The target is an ABM domain-containing protein from a Solirubrobacterales bacterium, and the sequence used may be one domain of it. Its site is mostly helical, with charged side chains surrounding an exposed tyrosine. The binder is a nanobody, and both chains are numbered sequentially rather than by an antibody scheme.

Target sequence: MASLVVPAGGVIRVSCATFDPSRLAEVEQMLRDTATYLLPAIKRLNGMLGYYAGASPEGSVVAVSLWDSEDHAKQMASLKKMTVDARKDAEAVGVSPPTIVNHPLAWQI

Starting nanobody: QVQLQESGGGLVQPGGSLRLSCAASGRTSDDYSMSWFRQAPGKEREFVAVAFRETGSTFYADSVQGRFTVSRDDAKNTVYLQMNSLKPEDTAVYYCAIKDYIGANSLTRYWGQGTQVTVSS

The two are predicted to dock like this:
């Protein structure tokens, strides 16, 4: 299979939050539920190269996305209502407010 | 306890329209989301649409975007799914679901019994 290639000037967007590890199953279900309405909307955005989400048994949940530019990664902010709705669903299963940081690509392999 | 009853299903020709209703009986909080899912024979249940009360947001699966519209009548505790430009691929049992946000870290989910939609010549 061909490897994903992020172009020069690309961005790694990381959204990270925590939850009580005893609620892992609820968080995993929340990730599946929110994906049903998040992914169609995110796929319509320009320059999205990949979108990944996961939850660890240790109580960390992350969404990582790859973008061809910072301007395109910033489109996520234009989805304000969706972000509020997704945060509501996450909060309902005890997920903390996320830290969201855009990281300019340094290198890839 | 909340009970959900779907109605409005039936047989329709391709290109036709149907309007589904989902009436909730019992008491919800002031904050909930209502969703439509569907399940075709031999397939997994799939998301169709959701409406969030607090924000007024609506979201749709790619397969129905632009053809289906979800709406609410809060006075009647009812959610609707207007289905236009129906295709044979839309044939399924349609389920209504509510996520009722009853506390800061708590919610309750309710499911309806389903209504059959058949799109065939």
């Amino acid at each position: 299979m061909a490897s994903l290639v992020v172009p020069a000037g690309g961005v790694i967007r990381v959204s990270c939050a925590t939850f009580d590890p005893s609620r892992l199953a609820e968080v995993e279900q929340m990730l599946r539920d929110t994906a049903t309405y998040l992914l169609p909307a995110i796929k319509r955005l320009n320059g999205m190269l990949g979108y990944y989400a996961g939850a660890s048994p240790e109580g960390s949940v992350v969404a990582v996305s790859l973008w061809d530019s910072e301007d395109h990664a910033k489109q996520m902010a234009s989805l304000k209502k969706m972000t509020v709705d997704a945060r509501k669903d996450a909060e309902a299963v005890g997920v903390s407010p996320p830290t969201i940081v855009n990281h300019p690509l340094a290198w890839q392999i | 306890q909340v009970q959900l009853q779907e109605s409005g299903g039936g047989l329709v020709q391709p290109g036709g329209s149907l309007r589904l209703s989902c009436a909730a009986s019992g008491r919800t909080s002031d904050d909930y989301s209502m969703s439509w899912f569907r399940q075709a024979p031999g397939k997994e249940r799939e998301f169709v649409a959701v409406a969030f009360r607090e924000t007024g947001s609506t979201f749709y699966a790619d397969s129905v975007q632009g053809r289906f519209t979800v709406s609410r009548d809060d006075a009647k505790n009812t959610v609707y799914l207007q289905m236009n430009s129906l295709k044979p691929e839309d044939t399924a049992v349609y389920y209504c679901a509510i996520k009722d946000y009853i506390g800061a870290n708590s919610l309750t989910r309710y499911w309806g019994q389903g209504t059959q939609v058949t799109v065939s010549s």

Every structure here is a computed model, and every binding outcome is a prediction from such models, not a measurement.

Initially, binder F47, V50, F52 and F59 surround target Y37. Binder D31 and E54 form salt bridges with target K88, while binder D62, K99 and R109 pair with target R44, D89 and D33, respectively. Each candidate is made from the working design, the best so far, and compared with it. Mutations always refer to the binder.

## Candidate 1

After D100L and S106D, the binder is predicted to hold the target more loosely than the starting design does. Both sites lie in CDR3, where D100 has no steady target contact and S106 makes a backbone-to-backbone hydrogen bond with target A92. The variant has no reliable pose, so its contacts are unknown. Moving a negative charge along the loop may disturb its shape.

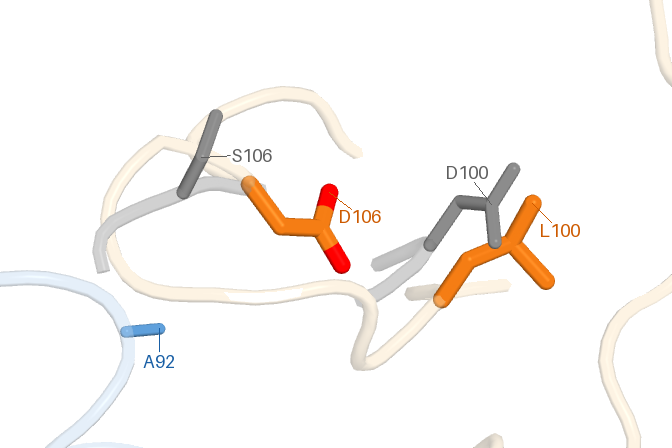
S106D and D100L are shown with target A92, with old side chains gray, new ones orange and target residues blue. Throughout, dashed lines are the polar contacts of just the one model drawn; the text goes by what most predictions agree on, which may be fewer bonds.

## Candidate 2

Predicted binding drops with S106N and R109Y. Tyrosine cannot reproduce the salt bridge from CDR3 residue R109 to target D33, whereas asparagine could in principle keep the backbone bond at 106. The lost charge is a plausible cause, but the model cannot place the binder with confidence.

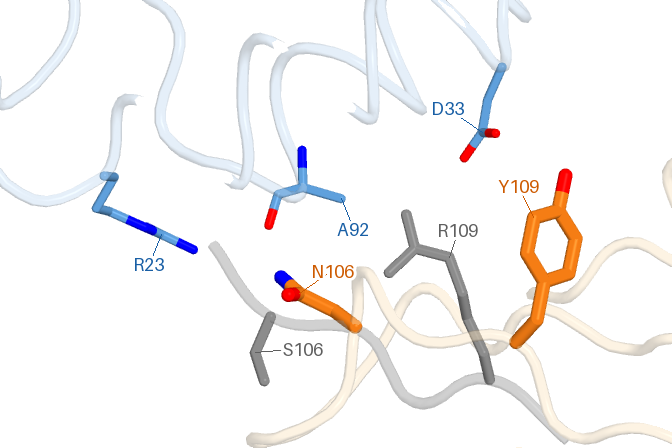
R109Y and S106N, laid onto the earlier pose, appear with target R23, D33 and A92.

## Candidate 3

The variant with V50W and S57D probably binds worse, according to the model. In CDR2, V50 rests against target Y37 and S57 hydrogen-bonds to target D85. Tryptophan may be too bulky for the space beside Y37, and aspartate brings a like charge toward D85. No dependable pose emerges to distinguish these effects.

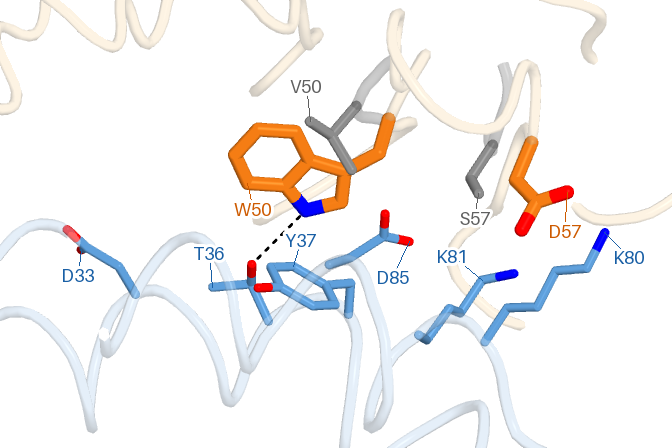
S57D and V50W are drawn with target D33, T36, Y37, K80, K81 and D85.

## Candidate 4

With F52M and Y101N, the modeled hold on the target is looser. F52 in CDR2 lies against target Y37 and D85, while Y101 in CDR3 covers target K88, D89 and A92 and hydrogen-bonds to D89. The new pose is uncertain, but flexible methionine and short asparagine probably replace these broad rings poorly.

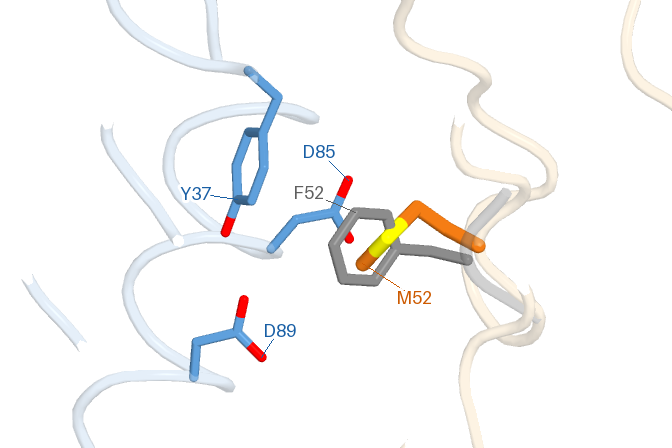
F52M, laid onto the earlier pose, is shown with target Y37, D85 and D89.

## Candidate 5

Given A104N and N105H, computed binding falls. In CDR3, A104 only grazes target E91 and A92, while N105 makes a backbone hydrogen bond to target R23 and touches target G94. Larger side chains may crowd this edge of the site, although the variant's placement is too uncertain to tell.

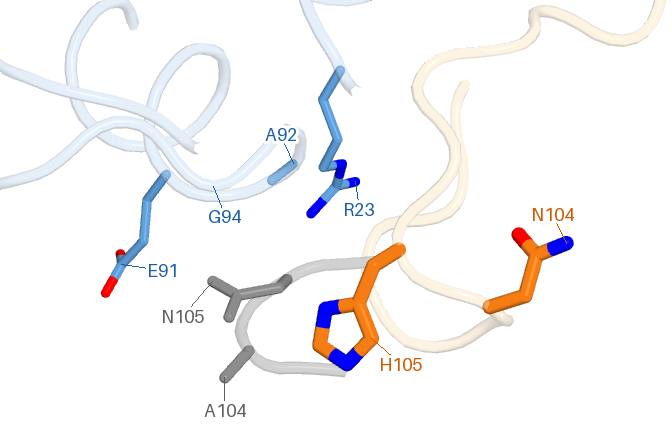
N105H and A104N, laid onto the earlier pose, appear with target R23, E91, A92 and G94.

## Candidate 6

The variant carrying F52V and L107N is expected to bind worse. Valine has less reach than the ring that meets target Y37 and D85, and asparagine puts a polar group where CDR3 residue L107 meets target A92. Either could weaken nonpolar packing, and no convincing pose is found.

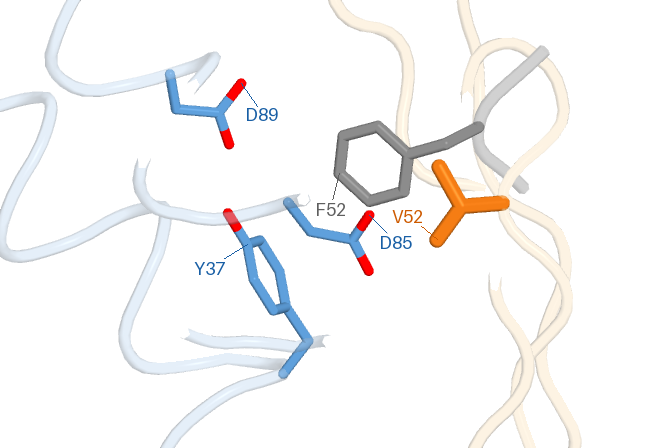
F52V is drawn with target Y37, D85 and D89.

## Candidate 7

After N105T and T108L, the binder is predicted to hold the target more tightly. T105 keeps the backbone hydrogen bond to target R23 and the contact with target G94, while position 108 has no steady contact before or after. The contacts therefore do not explain the gain, which may come from a better-shaped CDR3. Both mutations enter the working design.

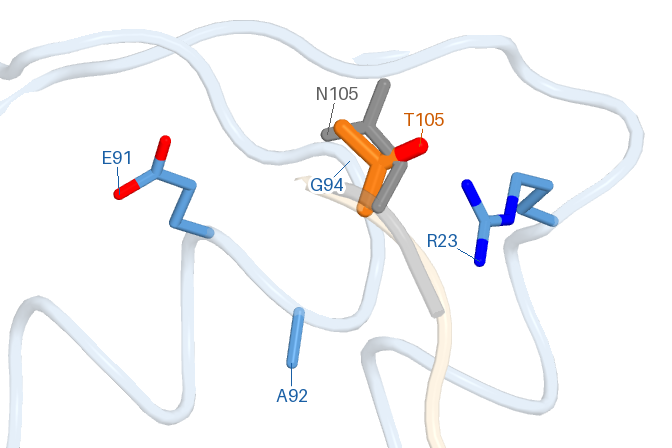
N105T is shown with target R23, E91, A92 and G94.

## Candidate 8

Predicted binding drops sharply with S57Y and Y101F, and the working design stands. Tyrosine replaces the small serine that hydrogen-bonds to target D85. Phenylalanine keeps the ring at 101 but lacks the hydroxyl for bonding to target D89. Both polar contacts may matter, though the pose is unresolved.

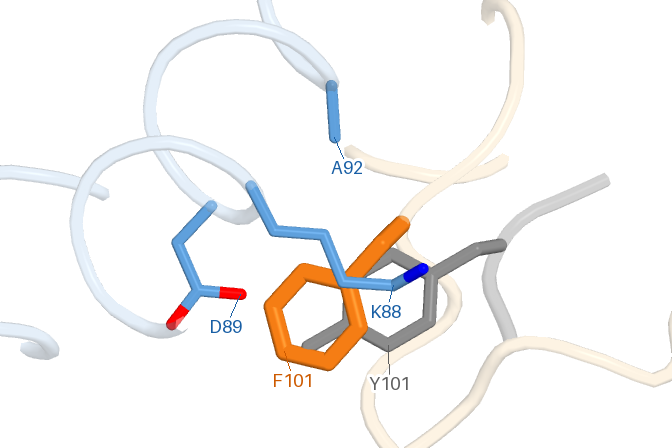
Y101F, laid onto the earlier pose, appears with target K88, D89 and A92.

## Candidate 9

The variant with T105N and L107P probably binds far worse, by the model's estimate, and has no trustworthy pose. Asparagine restores the starting residue near target R23, which supported a bound pose earlier. Suspicion thus falls more on proline, which removes the leucine against target A92 and constrains the backbone beside binder S106.

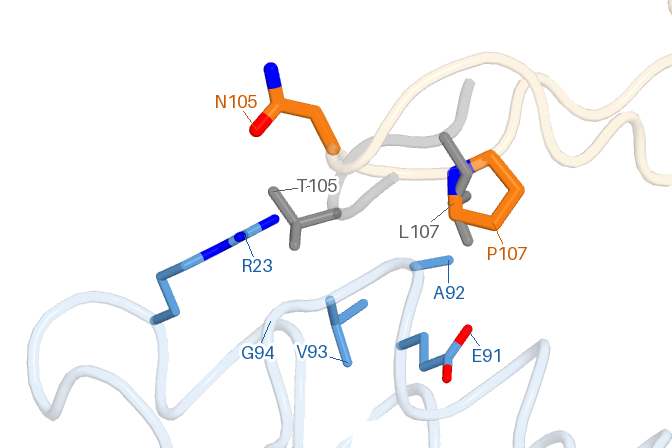
T105N and L107P are drawn with target R23, E91, A92, V93 and G94.

## Candidate 10

With T28L and S57D, the modeled hold on the target is tighter, and both mutations are carried forward. Position 28 in CDR1 has no steady contact in either form. D57 gives up the serine's hydrogen bond and lies against target K81 and D85, where the lysine may offset repulsion between the aspartates. Binder F59 gains contact with D85, while binder T55 stops packing against target V84 and D85.

Neither mutation can be credited alone. The result does show that D57 can be accommodated, which points toward V50W as the likelier problem in candidate 3.

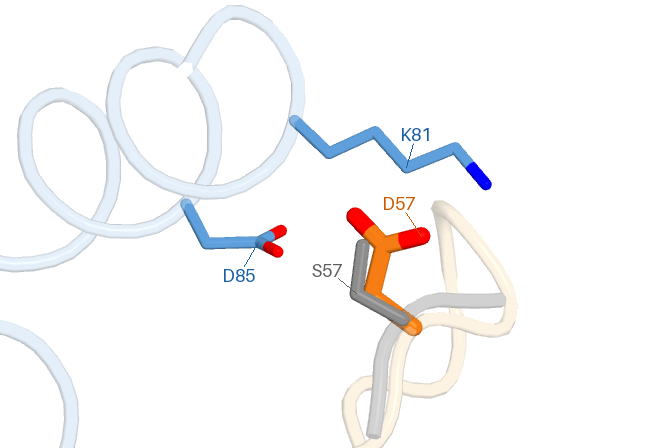
S57D is shown with target K81 and D85.

## Candidate 11

Given T55S, T58I and G103S, computed binding rises. In CDR2, S55 keeps the hydrogen bond to target D85, so a hydroxyl appears sufficient there. Positions 58 in CDR2 and 103 in CDR3 have no steady target contact before or after, and binder T105 loses its contact with target G94. These contacts leave the gain unexplained, though replacing glycine could stiffen CDR3. All three mutations join the working design.

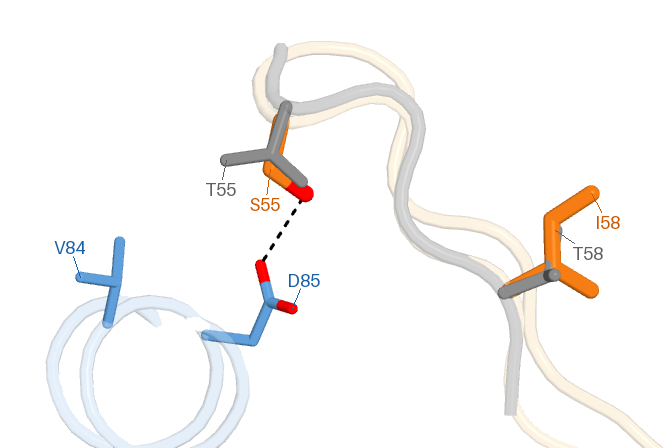
T55S and T58I appear with target V84 and D85.

## Candidate 12

The variant carrying D31V, F52I and Y101N is expected to bind far worse. Valine cannot form the CDR1 salt bridge with target K88. The other mutations remove the ring at 52, now touching target Y37, D85 and D89, and the ring at 101, against target K88 and A92. The binder has no settled placement, and the loss cannot be apportioned.

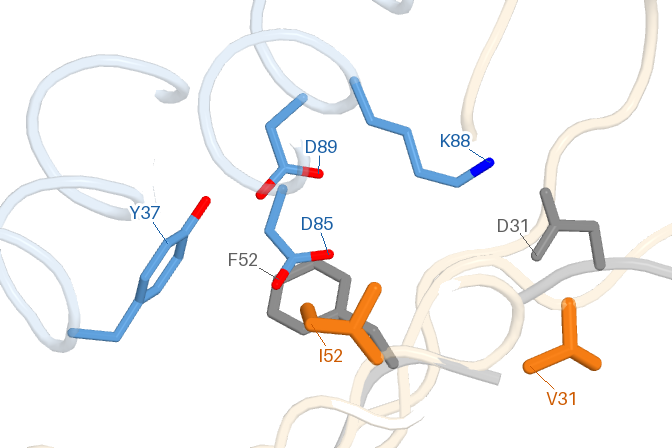
F52I and D31V, laid onto the earlier pose, are drawn with target Y37, D85, K88 and D89.

## Candidate 13

After E54A and T105I, the binder is predicted to hold the target much more loosely, with no reliable pose. Alanine removes the CDR2 salt bridge to target K88, which suggests that binder D31 alone may not suffice. Isoleucine could keep the backbone bond to target R23, but its added bulk may also contribute.

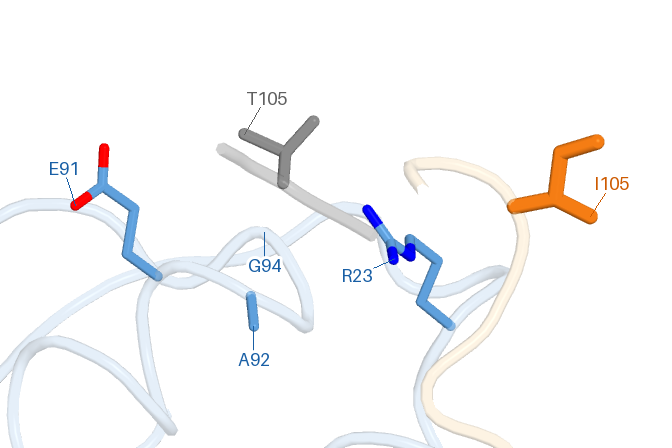
T105I, laid onto the earlier pose, is shown with target R23, E91, A92 and G94.

## Candidate 14

Predicted binding falls steeply with T105F and S106W. The backbone hydrogen bonds to target R23 and A92 both persist, and W106 adds packing against R23. The contacts do not account for the decline. Two large aromatic groups may strain the loop or remain unfavorably exposed at this edge.

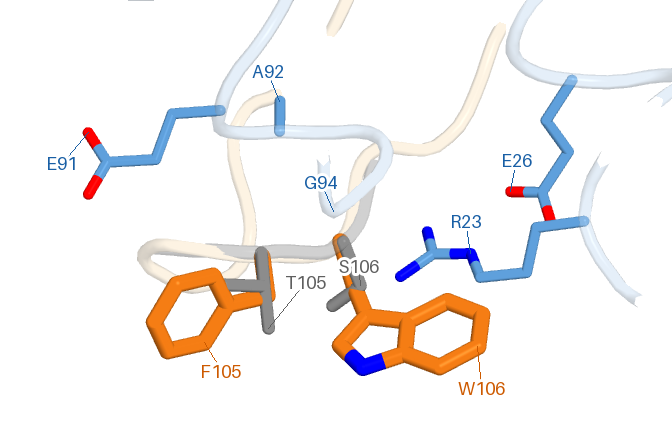
T105F and S106W appear with target R23, E26, E91, A92 and G94.

## Candidate 15

The variant with D31N, F59L and Y101S probably binds far worse, according to the model. Asparagine removes a charge facing target K88, and leucine replaces the CDR2 ring spanning target Y37, M82 and D85. Serine retains a hydroxyl at 101 but is likely too short to reach target D89. The resulting arrangement is uncertain.

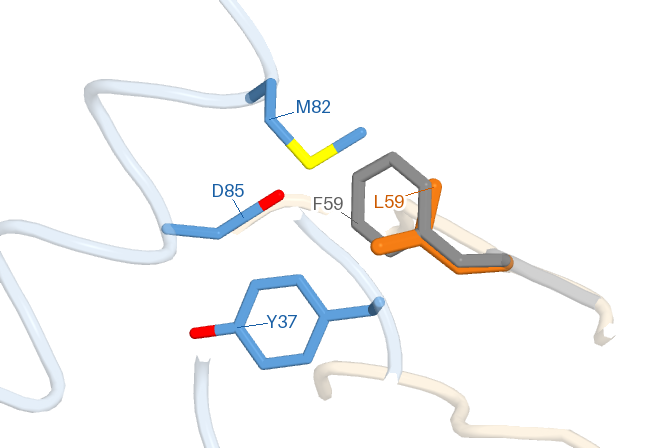
F59L, laid onto the earlier pose, is drawn with target Y37, M82 and D85.

## Candidate 16

With F59W and Y101W, the modeled hold is much looser, and no credible pose emerges. Both positions stay aromatic, so aromatic character alone seems insufficient. The larger rings may fit poorly against target Y37 and M82 at 59, or against target K88 and A92 at 101, where the hydroxyl for target D89 is also lost.

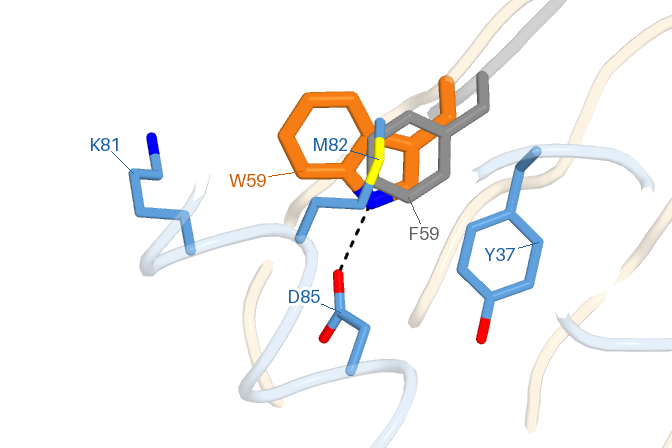
F59W is shown with target Y37, K81, M82 and D85.

## Candidate 17

Given F52L, D57H and R109K, computed binding drops sharply. Leucine removes the flat ring beside target Y37, and histidine removes the negative charge near target K81. Lysine keeps a positive charge but may not match arginine's contacts with target Q29 and D33. Without a dependable pose, these explanations remain tentative.

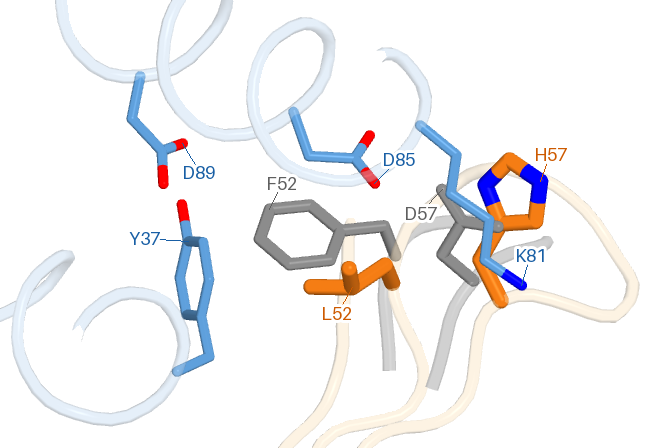
D57H and F52L appear with target Y37, K81, D85 and D89.

## Candidate 18

The variant carrying F52H, S55R and T105Y is expected to bind far worse. Histidine puts a smaller, more polar ring beside target Y37. Arginine could pair with target D85, but is much longer than the serine bonded there, and tyrosine adds bulk near target R23. The model cannot position the binder firmly enough to identify a cause.

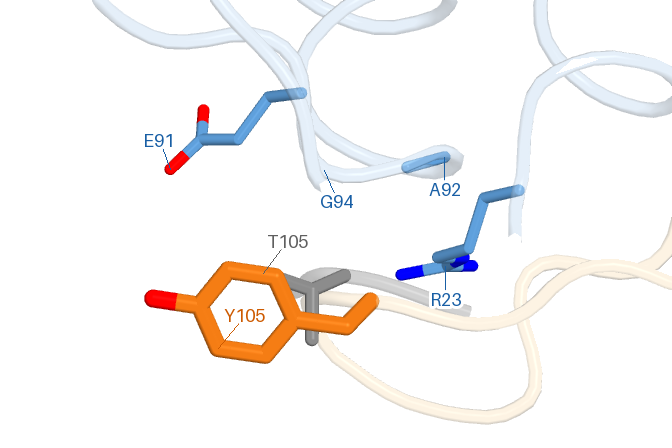
T105Y is drawn with target R23, E91, A92 and G94.

## Candidate 19

After S55T, F59L and S106K, the binder is predicted to hold the target more loosely. T55 keeps the hydrogen bond to target D85, and K106 keeps the backbone bond to target A92. L59 still meets target Y37 and M82 but no longer reaches D85. Reduced packing may contribute, as may the new charge or the reversal at 55.

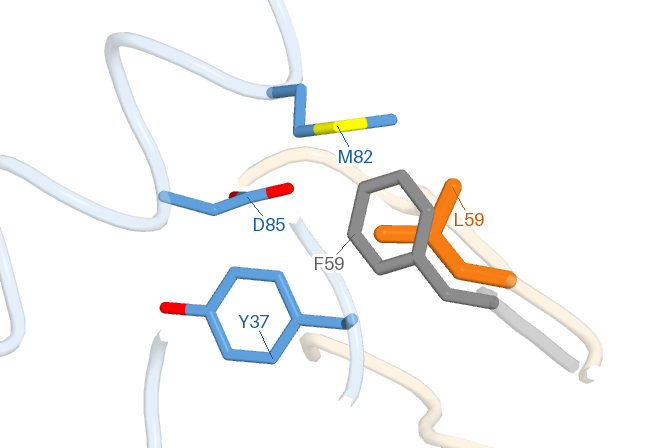
F59L is shown with target Y37, M82 and D85.

## The resulting design

Candidate 11 is the best design overall, combining T28L, T55S, S57D, T58I, G103S, N105T and T108L. It has a confidently modeled interface and is predicted to bind far better than the starting nanobody.

Final sequence: QVQLQESGGGLVQPGGSLRLSCAASGRLSDDYSMSWFRQAPGKEREFVAVAFRESGDIFYADSVQGRFTVSRDDAKNTVYLQMNSLKPEDTAVYYCAIKDYISATSLLRYWGQGTQVTVSS

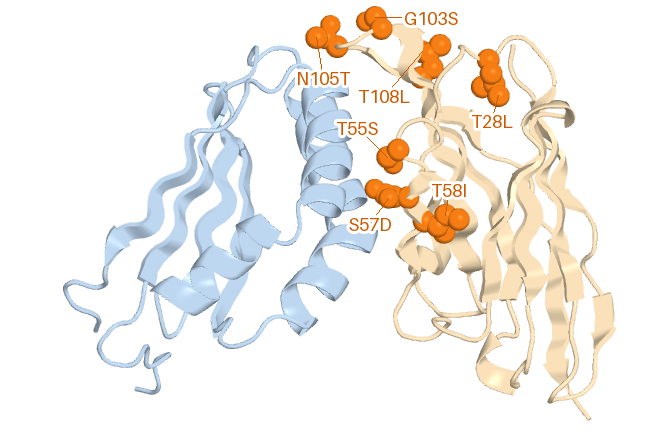
The final complex shows the target in pale blue and the binder in pale orange, with side chains that differ from the start as orange spheres.

## What the target favors

The predictions favor a nonpolar cluster of binder F47, V50, F52 and F59 around target Y37, with tyrosine at binder 101 to cover target K88 and A92 and hydrogen-bond to D89. Every candidate that replaces F52, F59 or Y101 is predicted to bind worse, although each also carries other mutations.

Around this core, the favored design has acidic residues at binder 31 and 54 for target K88 and at 62 for target R44. It has lysine at 99 for target D89 and arginine at 109 for target D33. Binder F47, D62 and K99 are never varied, so their roles rest on modeled contacts alone. A small hydroxyl residue at binder 55 suits target D85, and aspartate is accommodated at 57 beside target K81.

In CDR3, the models favor compact T105 and S106, whose backbones bond to target R23 and A92, followed by L107 against A92. They argue against bulky rings at 50, 105 and 106, proline at 107, and removal of the salt bridges. The predicted gains come from combinations that pair modest changes at the rim with mutations outside the contact surface, leaving the aromatic core and its charge pairs intact.